Researcher: On class-I glutamine amidotransferase from Methanosarcina siciliae, this site has hydrophobic side chains on strands, with acidic and basic residues close by. How does a minibinder cover such a surface when taking water away from a charge is costly?

The target sequence is: MKIHCIRHVNFETPGTITEWIERKNHFLSTTHLYENESFPEIDTFDLLIVMGGPMNIYEYEKYPWLREEKAFLEKAIAGRKAVLGICLGAQLLADILKAEVFKNDSKEIGWFPVFAERTEKAEIPLLEGIPEKFLAFHWHGDTFSLPGGAKKLFESEACKNQGFTYENRVVGLQFHLEMSNETIGNVIENCRDELVEGRYIQKEDEMLNRPDLLKESEQLMFRLLDNLEKTITY

The starting binder is: MNEELRKEFYEEFKGLSDEEMREALKEVREQIREIMMAEQTTTDPEEIKELDKIEKILDIQLDILEKIQDERQ

The two are predicted to dock like this:
Amino acid sequence: MKIHCIRHVNFETPGTITEWIERKNHFLSTTHLYENESFPEIDTFDLLIVMGGPMNIYEYEKYPWLREEKAFLEKAIAGRKAVLGICLGAQLLADILKAEVFKNDSKEIGWFPVFAERTEKAEIPLLEGIPEKFLAFHWHGDTFSLPGGAKKLFESEACKNQGFTYENRVVGLQFHLEMSNETIGNVIENCRDELVEGRYIQKEDEMLNRPDLLKESEQLMFRLLDNLEKTITY
Amino acid sequence: MNEELRKEFYEEFKGLSDEEMREALKEVREQIREIMMAEQTTTDPEEIKELDKIEKILDIQLDILEKIQDERQ
């Protein structure tokens, strides 16, 4: 499978997704928007992965490439590509699918529970083998409404919409399962001013050096990627 | 056993006001978080079994509270 990744900032990487790609013998290409790299043709990849970033999706003056990125994502979705968006990436997908993106009532920063949608009579292939709840790493202040025609996947106490799928091939996740201790450390270093007092804001020492949480997150990331891969015709 | 416990919680929670429902949901979710975090740090097998038991009860409570909340919408 050919996988293309979009990165918005040097300190937010695909993390353990890279290990999954290597393990599956897939091919990875990357657009580094912070280095003014261009987007590939839609027909060159099967799966598009859109990473996080500290931007707001409407900061067009500061980040002019946002307009081109949204046009590219629209093209990928219209061309029936599989797309996974994480954090900022999920918000971009929600916007393209005509959902609202807005400031959440609370910031979520650190390890907090995520609850999978309970669908006793509905089957969601993406949720196969995913536990009903798990601890995930969060770092966000914005959220989104559920796009029309999408299925809700996840929620948390602080954030009603933590994940969605559209046509079982476009997936948005507001939280992170791809992080490593190093990448969490890098986000803390670059976004430390956001670590204020809050009900859903952990202190730095509560976020770092959590190997069991990181191991669980990796296993869940791989499960979701395996489930998404099953929906891709390539 | 879970079927009996679900019925008991449903009867207990169905009488809550909307405000009481929101507080109960908040409390149960916070307790679940605390249990999940405690499971990360404990190594005593008997304590792990007790945490698992408590977590299963909280999961049932959450499920019932969310069901009642959905019914009221």

Modeller: Each mutant tests part of that problem against the parent, the best design so far. All structures and binding effects here are computed predictions, not measurements.

Researcher: What does the binder replacement Arg29→Lys do?

Modeller: Arg29, on helix 2, rests against target Glu157. The mutant scores above the starting design and becomes the parent. Lys29 lies against target Phe115 and forms a salt bridge with target Glu155. Lysine probably suits this boundary by offering its carbon chain to the ring and its charged tip to the acid.

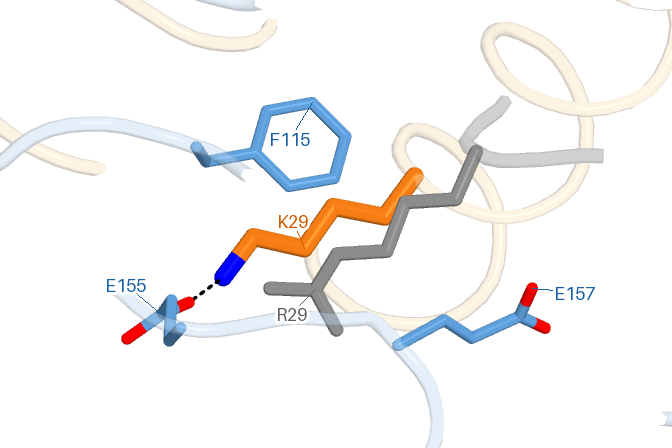
Arg29→Lys near target Phe115, Glu155 and Glu157, with the old side chain gray, the new one orange and target residues blue. The close-ups each come from a single predicted structure, whose polar contacts are dashed; only those that persist from model to model count as bonds in the text.

Researcher: What about Ala24→Gly, on the same helix?

Modeller: Ala24 has no lasting contact with the target. The mutant scores level with the parent, so alanine stays. Glycine makes no steady contact either, though binder Glu66 now meets target Arg118.

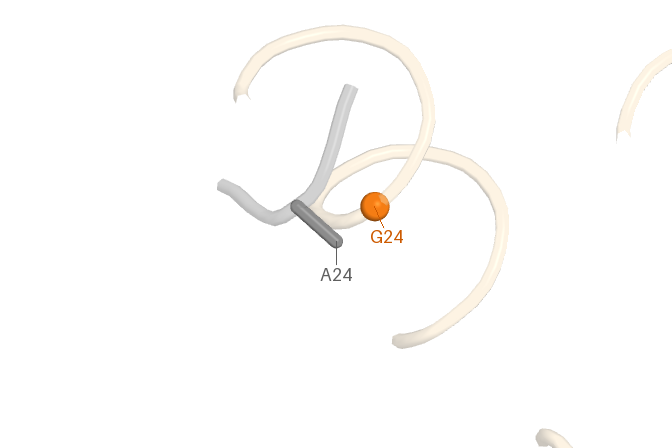
Ala24→Gly, with no target residue near enough to draw.

Researcher: And Asn2→Lys + Ile64→Val?

Modeller: Asn2 is in a loop and Ile64 on helix 3, neither engaging the target consistently. The pair scores about the same as the parent and is set aside. The new residues also lack steady partners, which may explain the indifference.

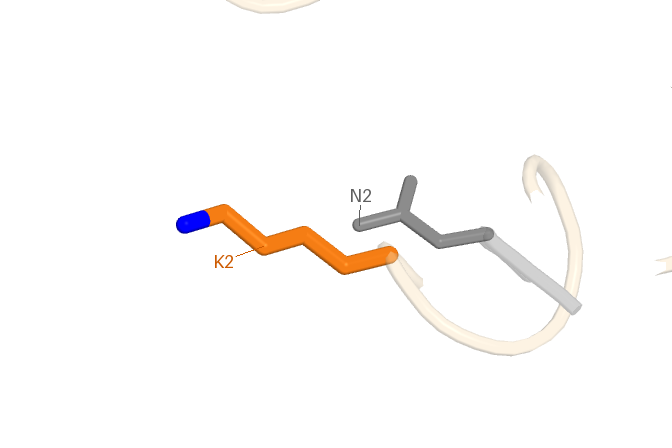
Asn2→Lys, with no target residue within drawing range.

Researcher: How does Met36→Arg fare?

Modeller: Met36, on helix 2, nestles among target Pro113, Lys133, Phe134 and Leu135. Arginine scores far below the parent. No reliable binding arrangement emerges, so its contacts are unknown. The likely difficulty is putting a positive charge into a largely nonpolar spot beside a target lysine.

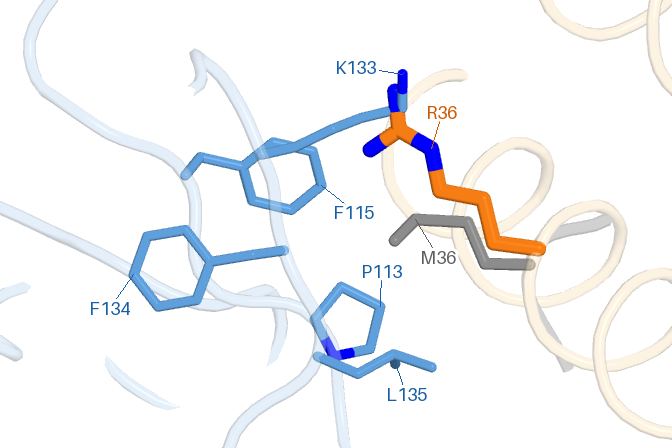
Met36→Arg laid onto the parent's pose, among target Pro113, Phe115, Lys133, Phe134 and Leu135.

Researcher: What happens with Glu30→Gln?

Modeller: Glu30, on helix 2, forms a salt bridge with target Arg199 but also lies against the like-charged target Glu157. This mutant scores on a par with the parent, which is retained. Gln30 still touches Glu157. Removing the charge may give up an attraction and a repulsion that roughly cancel.

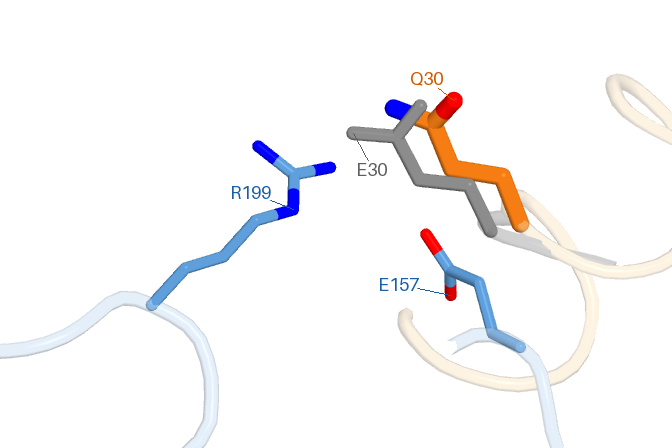
Glu30→Gln beside target Glu157 and Arg199.

Researcher: And Gln40→Val, further along helix 2?

Modeller: Gln40 contacts target Leu135 and Leu213 and hydrogen-bonds to target Arg210. Valine scores below the parent. Of those partners it keeps only Leu213, and binder Lys29 comes off target Phe115. A short, branched side chain probably cannot span this part of the site.

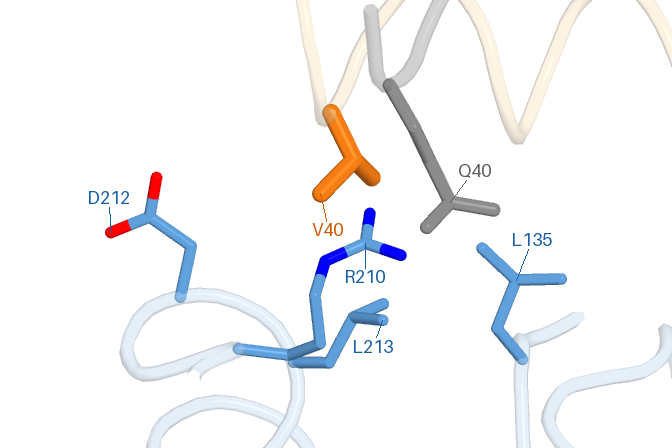
Gln40→Val with target Leu135, Arg210, Asp212 and Leu213.

Researcher: What does Gln40→Met give?

Modeller: It replaces the same glutamine, between target Leu135, Arg210 and Leu213, and scores even with the parent, so Gln40 remains. Methionine keeps those neighbors, adds target Trp111 and makes a backbone hydrogen bond with Arg210. Binder Arg33 also shifts its packing from target Phe112 to Glu157. A long, flexible side chain seems able to stand in for the amide.

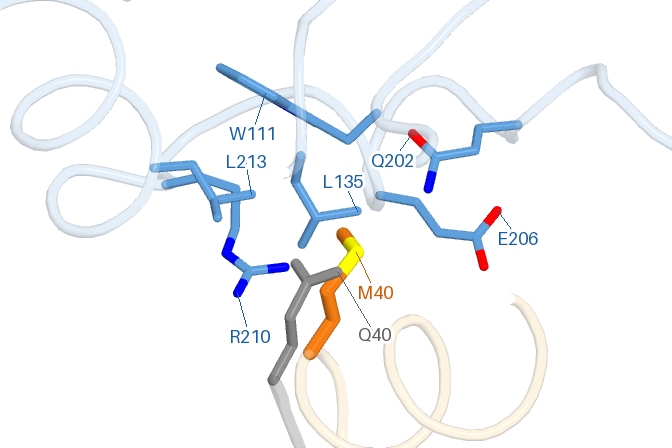
Gln40→Met with target residues including Trp111, Leu135, Arg210 and Leu213.

Researcher: What about Glu30→Asp + Glu55→Leu?

Modeller: Glu30 sits by target Glu157 and pairs with target Arg199, while Glu55, on helix 3, lies along target Lys133 in a salt bridge. Together the replacements score far below the parent, and the binder cannot be placed with confidence. Leucine cannot pair with lysine, and aspartate may be too short to reach Arg199, but either change could be responsible.

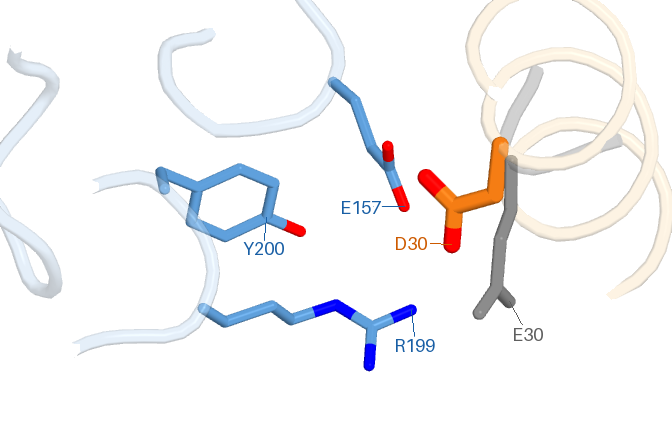
Glu30→Asp superimposed on the parent's pose, near target Glu157, Arg199 and Tyr200.

Researcher: And Gln40→Glu + Leu62→Lys?

Modeller: Gln40 has its contacts with target Leu135, Arg210 and Leu213, and Leu62, on helix 3, leans on target Phe115. The mutant scores below the parent, with its position on the target uncertain. Both replacements bring charge to hydrophobic neighbors, a plausible cost that cannot be assigned to either alone.

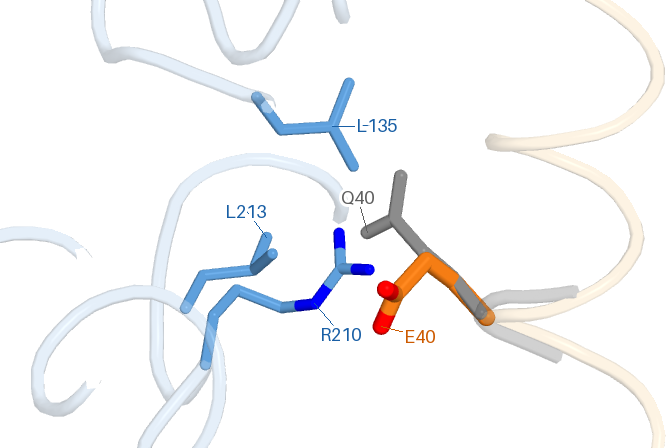
Gln40→Glu overlaid on the parent's pose, with target Leu135, Arg210 and Leu213.

Researcher: How does Gln40→Tyr compare?

Modeller: It removes the amide that bonds to target Arg210 beside Leu135 and Leu213. The mutant scores much like the parent and is not carried forward. Tyrosine keeps both leucine contacts, reaches target Asp212 and hydrogen-bonds to target Glu216. The position appears to accept varied uncharged side chains with enough reach, although extra contacts bring no predicted gain.

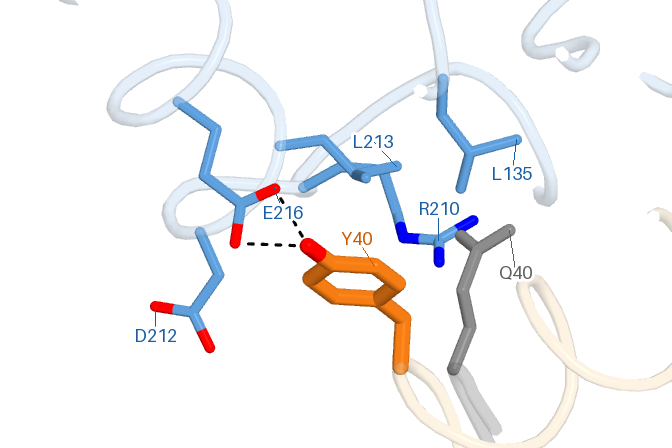
Gln40→Tyr among target Leu135, Arg210, Asp212, Leu213 and Glu216.

Researcher: What comes of Arg33→Val + Asp70→Arg?

Modeller: Arg33, on helix 2, touches target Phe112 and Pro113 and pairs with target Glu157, but lies near the positive target Arg199. Asp70, on helix 3, just grazes target Thr119. This mutant scores far above the parent and takes its place.

Val33 fits against target Pro113, Phe115 and Glu157, while Arg70 rests on Thr119 and hydrogen-bonds to the backbone of target Arg118. Binder Met37 now meets Phe112 and Pro113, though binder Glu30 loses its bridge to Arg199 and binder Gln40 leaves target Leu213. Valine may relieve repulsion and let the helix settle onto the strand, and arginine may add a hold on the target loop. Their contributions are not separated.

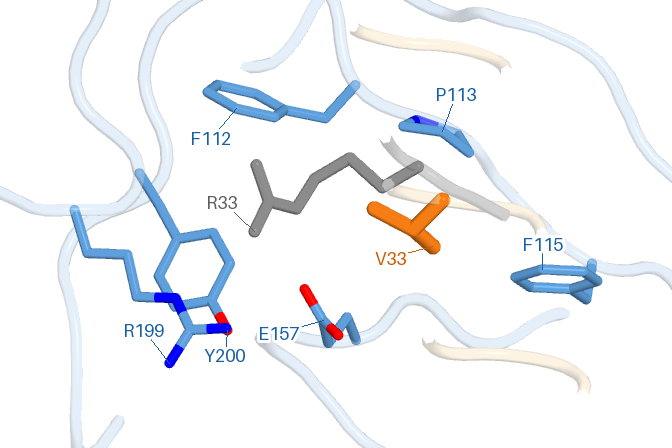
Arg33→Val with target Phe112, Pro113, Phe115, Glu157, Arg199 and Tyr200.

Researcher: What does Asp59→Lys do to that parent?

Modeller: Asp59, on helix 3, forms a salt bridge with target Lys133. With the charge reversed, the design scores far below the parent and yields no dependable model of the complex. Presumably an attraction has become a repulsion between lysines.

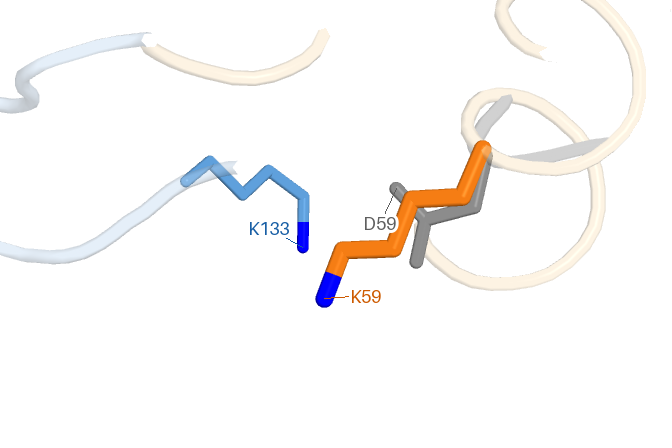
Asp59→Lys placed on the parent's pose, beside target Lys133.

Researcher: And Met37→His?

Modeller: From helix 2, Met37 covers target Phe112 and Pro113. Histidine scores far below the parent. It merely brushes target Gln202 and Glu206, and binder Met36 loses target Phe134, although binder Glu66 gains target Arg118. The more polar, rigid ring probably cannot mold itself to the hydrophobic patch as methionine does.

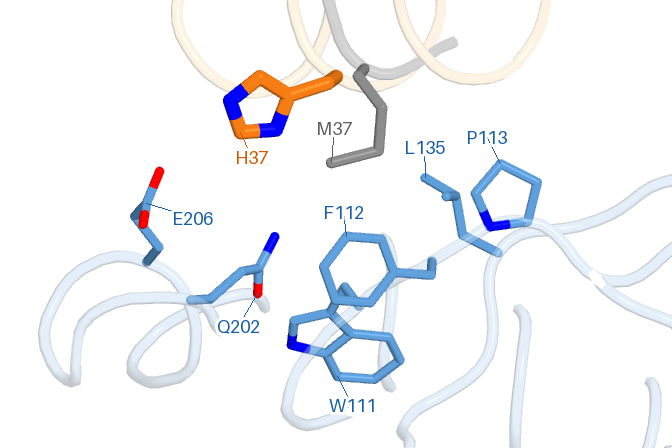
Met37→His with target residues including Phe112, Pro113, Gln202 and Glu206.

Researcher: What happens with Lys29→Ser?

Modeller: Lys29 still lies on target Phe115 and pairs with target Glu155. The serine mutant scores far below the parent, and how it would dock is unresolved. Serine is probably too short for either partner, and it has no charge to offer the acid.

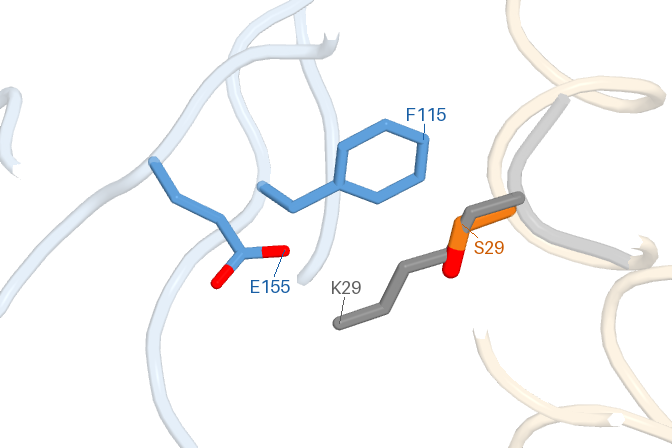
Lys29→Ser mapped onto the parent's pose, with target Phe115 and Glu155.

Researcher: What about Arg70→Leu?

Modeller: Arg70 touches target Thr119 and bonds to the backbone of target Arg118. Leucine scores above the parent and is kept. It lies against target Thr119 and Lys121, while binder Gln40 gains packing with target Arg210 and binder Glu66 with Arg118. The arginine's hydrogen bond thus appears dispensable. Leucine may fit the carbon-rich parts of this loop without bringing another positive charge near its basic residues.

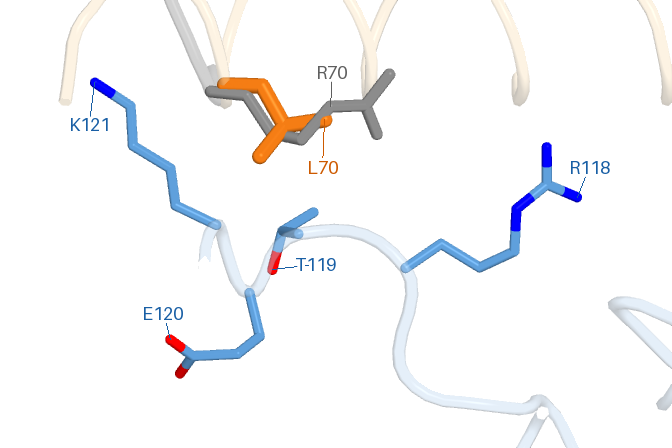
Arg70→Leu beside target Arg118, Thr119, Glu120 and Lys121.

Researcher: Which design is best overall?

Modeller: The one carrying Arg29→Lys + Arg33→Val + Asp70→Leu. It scores far above the start, and its interface is predicted with confidence.

Its sequence is: MNEELRKEFYEEFKGLSDEEMREALKEVKEQIVEIMMAEQTTTDPEEIKELDKIEKILDIQLDILEKIQLERQ

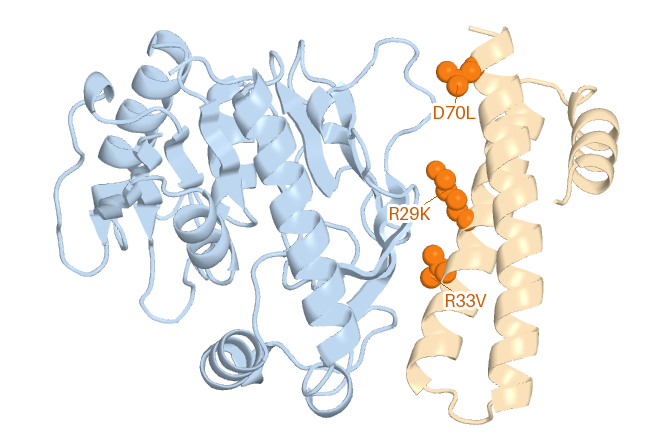
The whole final complex, with the target pale blue, the binder pale orange and side chains that differ from the start as orange spheres.

Researcher: So what does this target want from a binder?

Modeller: The predictions favor a nonpolar face on helix 2, with binder Ile32, Val33, Met36 and Met37 covering the target strands around Phe112, Pro113, Phe115 and Leu135. The evidence is most direct for the methionines, since Val33 arrives in a pair and Ile32 is never varied. Binder position 40 suits a long, uncharged side chain, with glutamine, methionine and tyrosine about equal.

Around that face, they favor matched charges: binder Lys29 reaching past target Phe115 to Glu155, and binder Asp59 facing target Lys133. Binder Glu55 shares that lysine and binder Leu62 helps cover Phe115, though neither is changed alone. At binder position 70, leucine is preferred to arginine against the target loop.

They disfavor arginine at binder position 36, histidine at 37, short side chains at 29 or 40, and a positive charge at 59. For predicted binding, the hydrophobic center is best met with nonpolar side chains, leaving charges where they can reach an opposite partner.